The starting design is an antibody Fv whose loops spread over a helix and several strands of an aspartyl protease from unclassified Euryarchaeota. All the structures and effects on binding described here come from computer prediction, not from laboratory measurement.

Target sequence: MGIVHCNATLFSPDRSRSAAIELLVDTGSTLTWVPEEIATELGVRPSGIGEFQTGDGKTIHRPIGEAPLEVAGRRLTVPIAFARPEDARVLGVTAMEILTLVVDPVTRSLSATGRYLFLRLAA

Starting design: VH: QVQLQQPGAELVKPGTSMKLSCKASGYSFKFSQMHWVKQRPGQGLEWIGMIDLFNGEIKYNENFKSKATLTVDKSSSTAYMQFSSLTSEDSAVYYCVRRPLIVDDPNRLNVYWGQGTTLTVSS VL: DIVLTQSPASLAVSLGQRATISCRASESLDEDRMQVLHWYQQKPGQPPKLLIFRVSELASGIPVRFSGSGSRTDFTLTINPVEADDVATYYCHQSPFSTGTFGSGTKLEIK

Backbone model:
Amino acid sequence: MGIVHCNATLFSPDRSRSAAIELLVDTGSTLTWVPEEIATELGVRPSGIGEFQTGDGKTIHRPIGEAPLEVAGRRLTVPIAFARPEDARVLGVTAMEILTLVVDPVTRSLSATGRYLFLRLAA
Amino acid sequence: QVQLQQPGAELVKPGTSMKLSCKASGYSFKFSQMHWVKQRPGQGLEWIGMIDLFNGEIKYNENFKSKATLTVDKSSSTAYMQFSSLTSEDSAVYYCVRRPLIVDDPNRLNVYWGQGTTLTVSS
Amino acid sequence: DIVLTQSPASLAVSLGQRATISCRASESLDEDRMQVLHWYQQKPGQPPKLLIFRVSELASGIPVRFSGSGSRTDFTLTINPVEADDVATYYCHQSPFSTGTFGSGTKLEIK
């Protein structure tokens, strides 16, 4: 799969302010990583500390939280990590699932299906 | 409240180099991108490039990579575009365009255009 | 990079009639890239003015007689009814974070 970027909008908790950010689509990342300084300026507060294993096998710790995020016209609150300048800024799998986003690896297009799975049948 | 100040006109000789300025006022310079756009008389708009004031990234239109250099002076909130060697083909109006990364009304696209500098390169 | 081709290059429309301006992208735009497709109006001696953003959303202070539509490769700006104040050049524009691209422009005149 080639490199795919998206035009994301991160919102303040009351949604009165927003920030435009470019994120690399990364199905290998659980959380969406947004620039810490931008999130802080929007008043997005950490709710905990996350432990992460990087691609070189090192373990790092970063603040984590949640914020409304819009990608491809879909907006919902998603879990985030607060990226330092040296960290990658990525759209992670939980945001992709919450926003119903899919990537076509041939065309490198990003779209929202608008559908969630609920596969439990009535008894 | 956001203003971009550009000199109204500049008259220069071919073969010289020159730096066009774009001074931002009103508030934070850091959380924005500065773009530059060229328009020859009676012709369309051409994107030259941008400098991201938050992360330091610079991108150029391929047609302008050898012609223009984008820089900033953060202490004076001024963006610059420097020409390497001017020709009559560089005679045009040059706009700086500020694209805030953080906006106070997420239901609007906040893009601010300078009034443009008319550059005349006379032989 | 995406190329935006507008048609027609110029258009003459009677007052009170409908003007339709087309913008064709060289690649199919997905829903993410449509979020950064906009329309600008430019009158002589002025910088461009935002009319429509995100394909179809009306910018602040712009009359409802302007509208935008489209998807994938084909996008349309519609002015209905055309008024004398609408004499201008119109540009579609795609502004992803990594590049910026303007359409070739469409000049609107009154017949």
């Amino acid at each position: 799969m080639g490199i795919v970027h998206c035009n994301a909008t991160l919102f303040s908790p009351d949604r009165s302010r927003s920030a435009a950010i470019e994120l690399l689509v990364d199905t290998g990342s659980t959380l969406t990583w947004v620039p810490e300084e931008i999130a802080t300026e929007l008043g997005v507060r950490p709710s905990g500390i996350g432990e992460f294993q990087t691609g070189d096998g090192k373990t790092i710790h970063r603040p984590i939280g949640e914020a409304p995020l819009e990608v491809a016209g879909r907006r919902l609150t998603v879990p985030i990590a607060f990226a330092r300048p040296e960290d990658a800024r990525v759209l992670g799998v939980t945001a992709m699932e919450i926003l119903t986003l899919v990537v076509d690896p041939v065309t490198r297009s990003l779209s929202a299906t608008g559908r969630y799975l609920f596969l439990r049948l009535a008894a | 409240q956001v203003q971009l100040q550009q000199p109204g006109a500049e008259l220069v000789k071919p073969g010289t180099s020159m730096k066009l300025s774009c001074k931002a006022s009103g508030y934070s310079f850091k959380f924005s991108q500065m773009h530059w756009v060229k328009q020859r008389p009676g012709q369309g708009l051409e994107w030259i490039g941008m400098i991201d004031l938050f992360n330091g990234e610079i991108k150029y239109n391929e047609n302008f990579k050898s012609k223009a250099t984008l820089t900033v002076d953060k202490s004076s909130s001024t963006a610059y575009m420097q020409f390497s060697s001017l020709t009559s083909e560089d005679s045009a109006v040059y706009y700086c365009v500020r694209r805030p990364l953080i906006v106070d009304d997420p239901n609007r696209l906040n893009v601010y255009w300078g009034q443009g500098t008319t550059l005349t390169v006379s032989s | 990079d995406i190329v935006l081709t507008q048609s027609p290059a110029s258009l003459a429309v009677s007052l009170g009639q409908r003007a339709t301006i087309s913008c064709r992208a060289s690649e199919s735009l997905d829903e993410d890239r449509m979020q950064v497709l906009h329309w600008y109006q430019q009158k002589p001696g002025q910088p461009p003015k935002l009319l429509i953003f995100r394909v179809s959303e009306l910018a602040s202070g712009i009359p409802v007689r302007f509208s935008g539509s489209g998807s994938r490769t084909d996008f349309t700006l519609t002015i209905n009814p055309v008024e004398a104040d609408d004499v201008a050049t119109y540009y579609c524009h795609q502004s992803p974070f990594s590049t910026g691209t303007f359409g070739s422009g469409t000049k609107l005149e009154i017949k």

Numbering runs sequentially along each chain, and residues without a heavy-chain or light-chain label belong to the target. Heavy-chain Lys30, Phe31 and Phe54 gather at the helix carrying Glu37, Ile38 and Glu41, while CDR-H3 makes backbone hydrogen bonds to the strand holding Ser18 and Ala20. CDR-L1 reaches Asn7 and the stretch from Ser109 to Ala112, and light-chain Phe97 lies across Ala20, Ile21 and Glu22.

What does light-chain p.Asp30Met do? The aspartate rests against Ser109 and Leu110, hydrogen bonding to the latter's backbone. Predicted affinity is essentially unchanged, and the starting design remains the incumbent, the best so far. Methionine finds no lasting contact, which suggests the aspartate's contacts are dispensable.

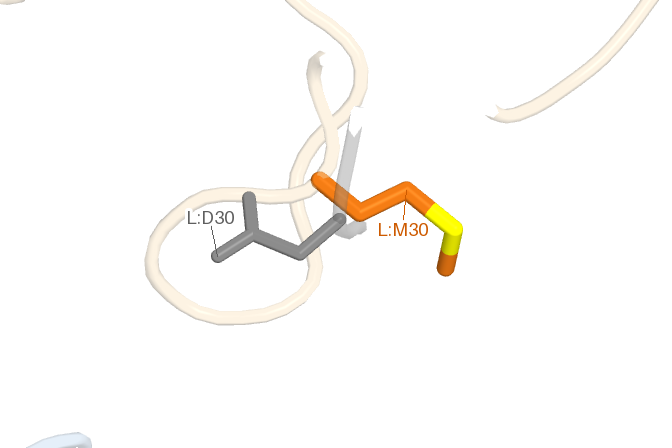
Light-chain p.Asp30Met with no target residue in range, in a scheme where old side chains are gray, new ones orange and target residues blue. Dashes in these pictures mark polar contacts in a single prediction; the discussion ignores those that don't recur across predictions.

How does heavy-chain p.Asn55Asp fare, at a CDR-H2 position with no steady partner? The predicted effect is positive, making this the incumbent. Aspartate forms a salt bridge with Arg89, probably because it keeps asparagine's shape while adding a complementary charge.

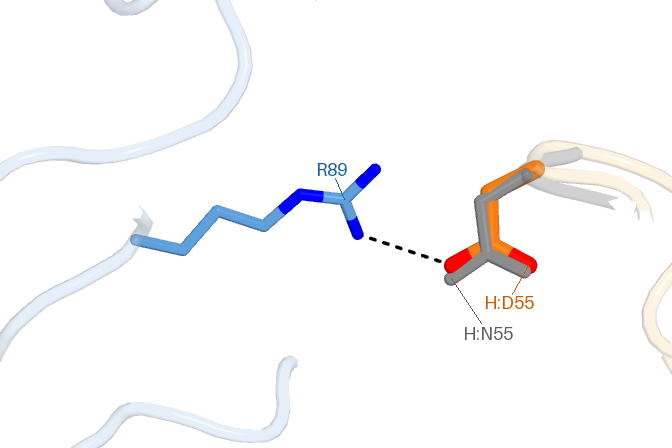
Heavy-chain p.Asn55Asp with target Arg89.

What follows from shortening an acid with light-chain p.Glu31Asp? The glutamate touches Ala72 and hydrogen bonds to the Ala112 backbone. This step ranks lower. Aspartate keeps neither contact, the pose shifts, and CDR-H3 loses its backbone bond to Ala20 and a salt bridge to Arg17. The shorter side chain may fall short in the loop as it stands.

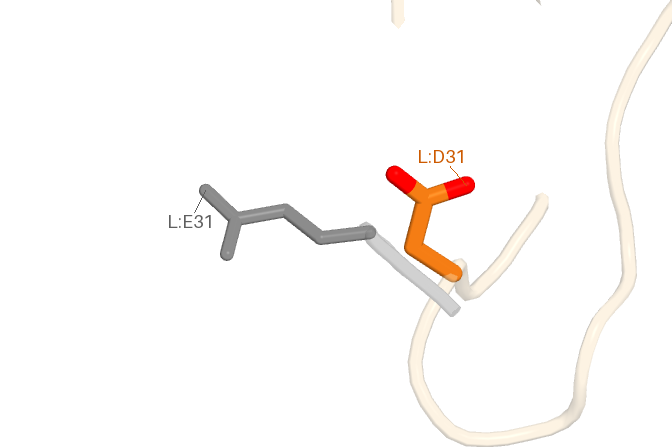
Light-chain p.Glu31Asp, with no target residue near enough to draw.

What happens when heavy-chain p.Phe31Asp, p.Arg99Pro and p.Asp105Lys arrive together? The phenylalanine lies on Glu37, Ile38 and Glu41, the arginine has no regular contact, and the aspartate grazes Ser16. The predicted effect is strongly negative, and no reliable pose emerges. An acid beside two glutamates could be repelled, and proline could distort CDR-H3, but the causes cannot be separated.

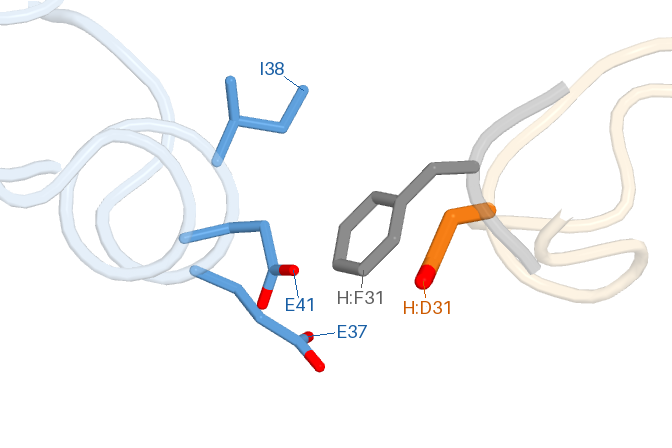
Heavy-chain p.Phe31Asp laid onto the earlier pose, with target Glu37, Ile38 and Glu41.

Where does heavy-chain p.Leu101Tyr lead? The leucine hydrogen bonds to Ala20, backbone to backbone. The modelled interaction gets weaker. Tyrosine keeps that bond and reaches Ile38, but light-chain Phe97 comes off Ile21, so the larger ring may disturb the fit nearby.

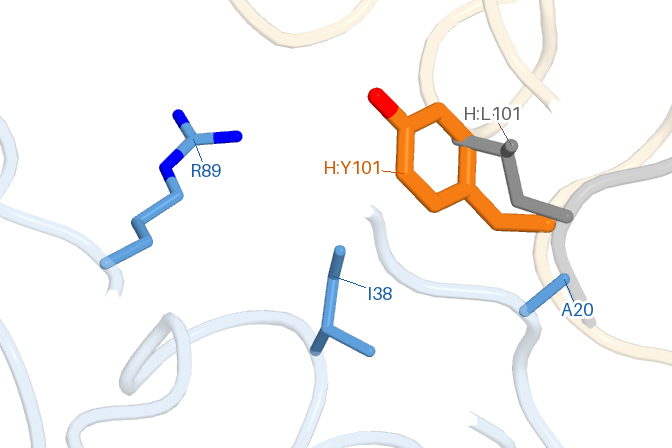
Heavy-chain p.Leu101Tyr with target Ala20, Ile38 and Arg89.

What about heavy-chain p.Lys30His and p.Arg99His with light-chain p.Asp30Glu? The lysine pairs with Glu37, the arginine has no stable partner, and the aspartate meets Ser109 and Leu110. Predicted affinity decreases. Heavy-chain His30 makes a hydrogen bond in place of the salt bridge, the other new residues hold no contact, and bonds to the Ala20 and Ala112 backbones disappear. Giving up the charge pair is one possible cost.

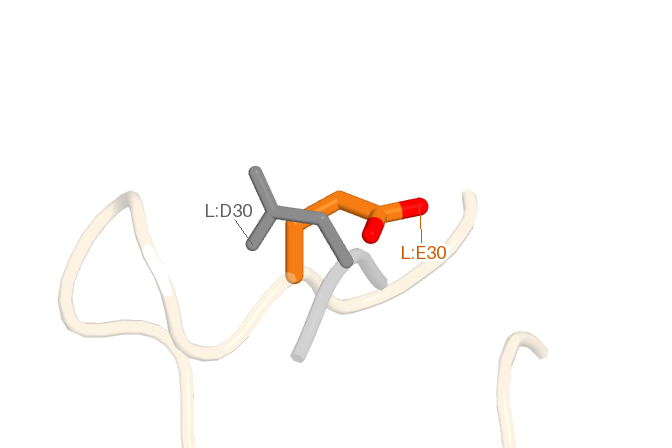
Light-chain p.Asp30Glu, with no target residue within drawing distance.

How does the design respond to heavy-chain p.Asn110Gly, at a CDR-H3 residue that makes no steady contact? It ranks higher and becomes the incumbent. Glycine makes none either, so contacts offer no explanation, though its backbone freedom might help the loop settle.

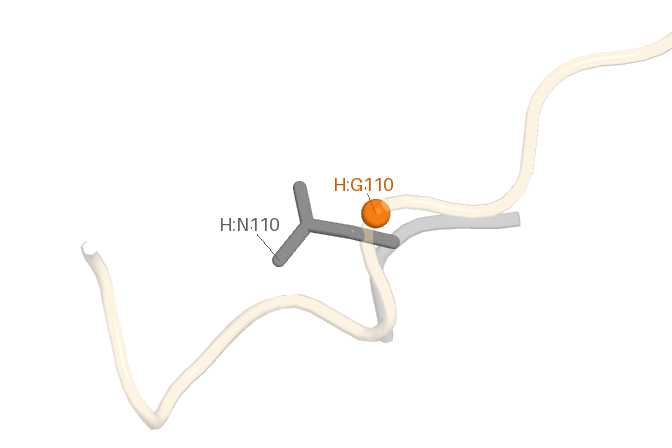
Heavy-chain p.Asn110Gly, shown without target residues because none is close.

What comes of light-chain p.Pro96His, where the proline only brushes Asn7? Predicted affinity holds about level, and the incumbent stays. Histidine also just brushes Asn7. Light-chain Phe97 trades Ala20 and Ile21 for His5 and Cys6, and heavy-chain Lys59 pairs with Glu22, so gains and losses may cancel.

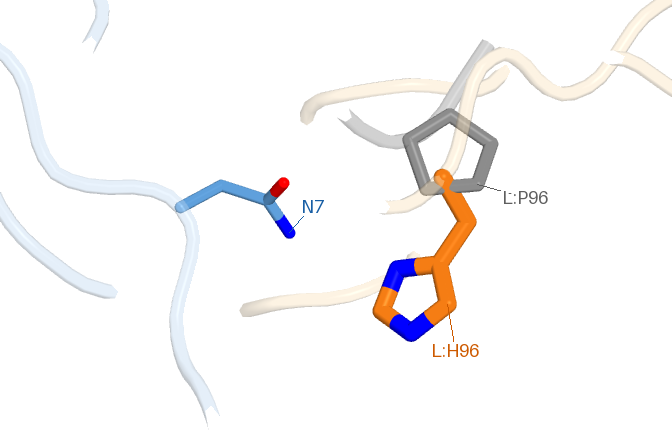
Light-chain p.Pro96His with target Asn7.

What does a rigid residue do in CDR-L1, through light-chain p.Glu31Pro? The glutamate sits against Ala72 and Ser111 and bonds to the Ala112 backbone. The predicted effect is negative. Proline loses these contacts, and heavy-chain Pro106 leaves Arg17 and Ser18. Lacking both a polar side chain and a backbone NH, proline is probably ill suited to this strand.

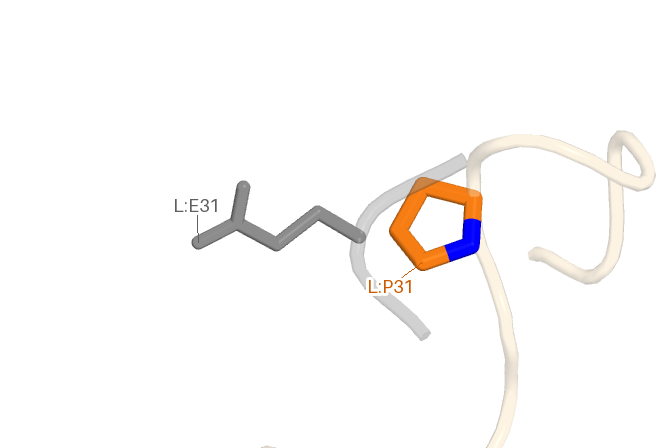
Light-chain p.Glu31Pro, with no target residue in range.

How does heavy-chain p.Phe31Tyr combine with light-chain p.Asp30Gly and p.Glu31Asp? The phenylalanine covers the helix, while the acids span Ser109 to Ala112, the glutamate also touching Ala72. The modelled interaction gets stronger, and all three mutations enter the incumbent. Tyrosine adds a hydrogen bond to Glu37. Glycine hardly touches the target, but light-chain Asp31 bonds to Ser111 and Ala112, and light-chain Asp32 gains a backbone bond to Leu110. Since p.Glu31Asp ranks lower alone, context evidently matters. Glycine may let the loop draw closer, although no mutation can take sole credit.

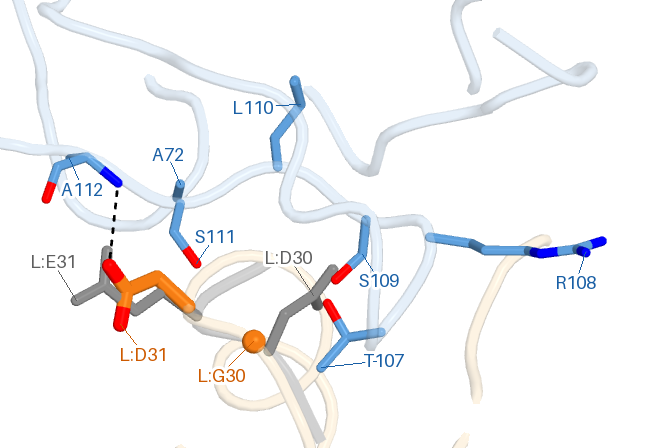
Light-chain p.Glu31Asp and p.Asp30Gly with target Ala72 and Thr107 through Ala112.

What is the effect of heavy-chain p.Phe54Gln with light-chain p.Gln35Thr and p.Phe97His? The heavy-chain ring contacts Pro35, Glu37, Ile38 and Arg89, the glutamine touches Ala72, and the light-chain ring meets His5, Cys6, Asn7 and Glu22. This step ranks far lower. The new glutamine bonds to Glu37 but gives up Pro35 and Arg89, threonine leaves Ala72, and histidine retains only Asn7 and Glu22. Reduced packing is a plausible cause.

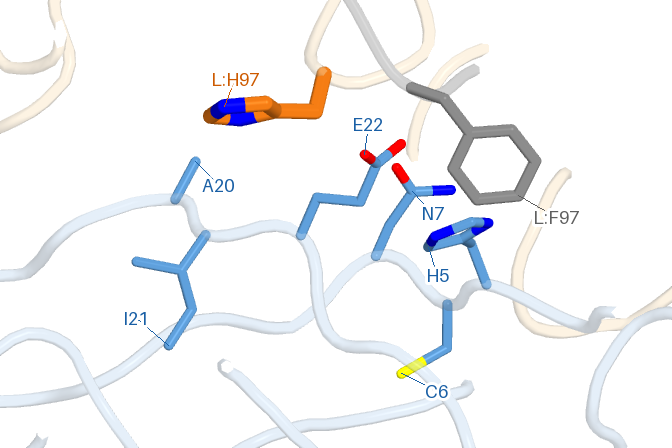
Light-chain p.Phe97His with target His5 to Asn7 and Ala20 to Glu22.

What do light-chain p.Ser95Ala, p.Thr99Ser and p.Gly100Ser bring, given that none of these CDR-L3 residues has a steady target contact? Predicted affinity increases, and the trio joins the incumbent. The replacements also stay off the target, so the effect is presumably indirect. Light-chain Asp31 gains a backbone bond to Leu110, and CDR-L1 adds packing at Ala72 and Gly73. Near Glu22, a close approach by like-charged heavy-chain Glu57 disappears, as does the salt bridge from heavy-chain Lys59.

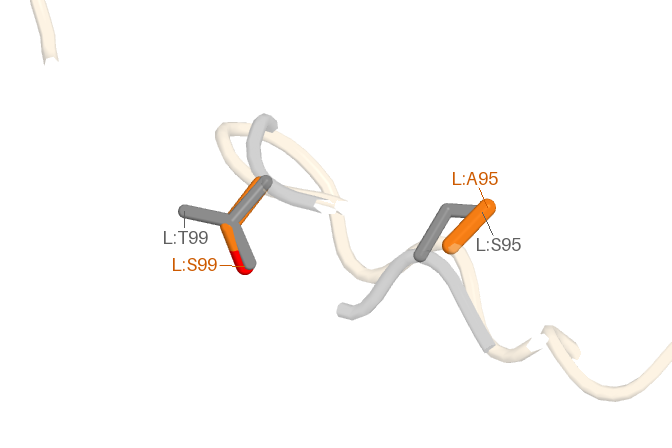
Light-chain p.Ser95Ala and p.Thr99Ser, with no target residue close enough to show.

How does light-chain p.Gly30Arg play out, where glycine skims Ser109, Leu110 and Ser111? Predicted affinity decreases sharply. Arginine hydrogen bonds to Ser109, but the heavy chain loses its tyrosine bond to Glu37 and packing at Ala19 and Arg17. With CDR-L1 now close to the strand, a long, positive side chain may unsettle the wider interface.

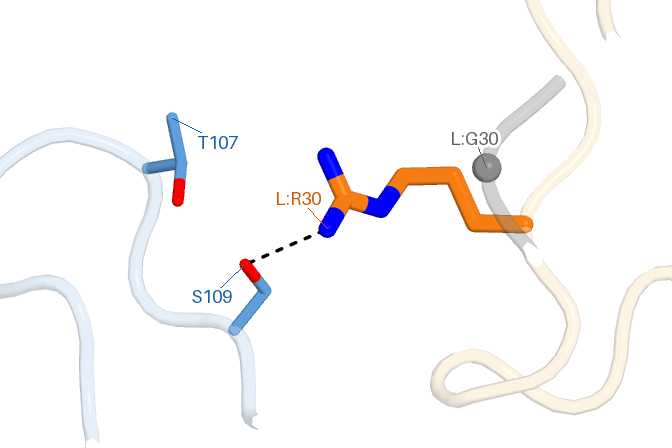
Light-chain p.Gly30Arg with target Thr107 and Ser109.

What results from heavy-chain p.Phe54Tyr and p.Val103Asp plus light-chain p.Phe97Leu? The first ring sits on Pro35, Glu37 and Ile38, the valine packs and bonds with Ser18, and the second ring covers Ala20 to Glu22. The modelled interaction gets much weaker. Tyrosine and leucine keep those contacts, while aspartate retains only the backbone bond, and CDR-H3 loses packing from Arg17 to Ala19. The added charge may loosen that loop, though it is not tested alone.

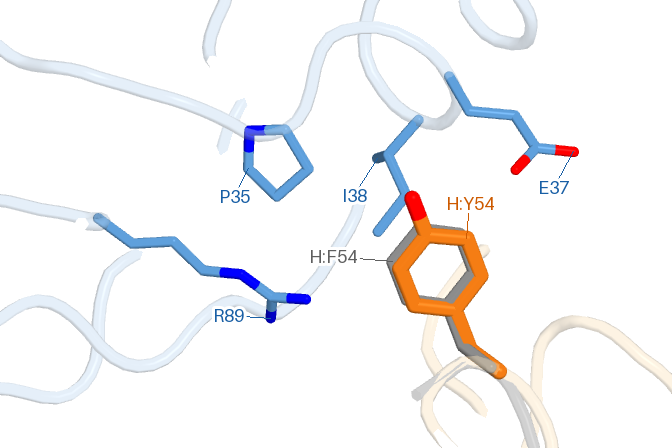
Heavy-chain p.Phe54Tyr with target Pro35, Glu37, Ile38 and Arg89.

And if heavy-chain p.Phe54Tyr comes with light-chain p.Asp32Glu and p.Phe97Trp? The rings start from the same contacts, and the aspartate touches Cys6 and Ala72 while hydrogen bonding to Asn7 and Leu110. The design ranks much lower. Glutamate preserves those contacts, tyrosine loses Pro35, and tryptophan loses Ile21. Such modest changes hardly explain the drop, although every replacement is larger and crowding is possible.

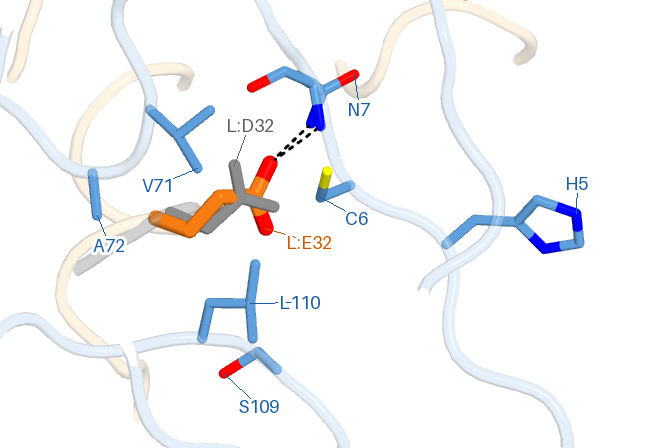
Light-chain p.Asp32Glu with target residues including Cys6, Asn7, Ala72 and Leu110.

What does heavy-chain p.Ile102Ser do to a residue that touches both Ala19 and Glu41? The predicted effect is heavily negative, with no dependable pose. Isoleucine likely anchors CDR-H3 between strand and helix, filling space that a small, polar serine cannot.

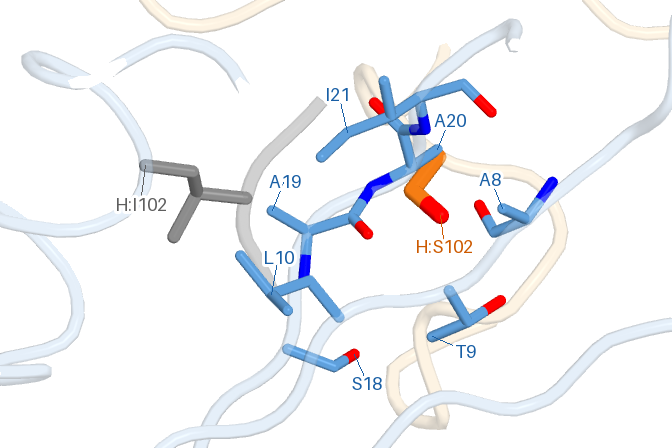
Heavy-chain p.Ile102Ser laid onto the earlier pose, with target residues including Ser18, Ala19, Ala20 and Ile21.

The best design overall carries heavy-chain p.Phe31Tyr, p.Asn55Asp and p.Asn110Gly, with light-chain p.Asp30Gly, p.Glu31Asp, p.Ser95Ala, p.Thr99Ser and p.Gly100Ser. It ranks far higher than the start, and its interface is predicted with confidence.

Final design: VH: QVQLQQPGAELVKPGTSMKLSCKASGYSFKYSQMHWVKQRPGQGLEWIGMIDLFDGEIKYNENFKSKATLTVDKSSSTAYMQFSSLTSEDSAVYYCVRRPLIVDDPNRLGVYWGQGTTLTVSS VL: DIVLTQSPASLAVSLGQRATISCRASESLGDDRMQVLHWYQQKPGQPPKLLIFRVSELASGIPVRFSGSGSRTDFTLTINPVEADDVATYYCHQAPFSSSTFGSGTKLEIK

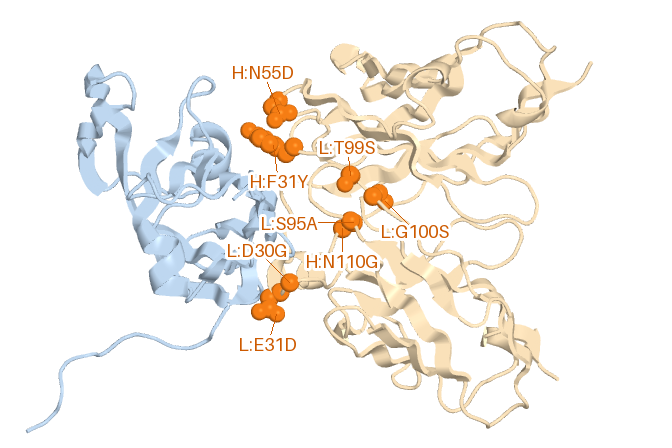
The final complex, with the target pale blue, the binder pale orange and side chains that differ from the start as orange spheres.

On the heavy chain, the predictions favor a hydrophobic Ile102 against target Ala19 and Glu41, and an acid at position 55 facing Arg89. Aromatic residues at heavy-chain 31 and 54 cover the helix, with heavy-chain Lys30 pairing with Glu37. CDR-H3 follows the Ser18 to Ala20 strand through backbone bonds and does better with glycine than asparagine at its position 110.

On the light chain, the favored arrangement is Gly30 followed by Asp31 and Asp32, bonding to target Asn7 and Leu110 through Ala112, with Phe97 over Ala20 to Glu22 and small residues at 95, 99 and 100. The predictions argue against serine at heavy-chain 102, tyrosine at heavy-chain 101, arginine at light-chain 30, proline at light-chain 31, and shortening light-chain Glu31 on its own. Keeping heavy-chain Phe54 and light-chain Phe97 also looks prudent, although their replacements appear only alongside other mutations.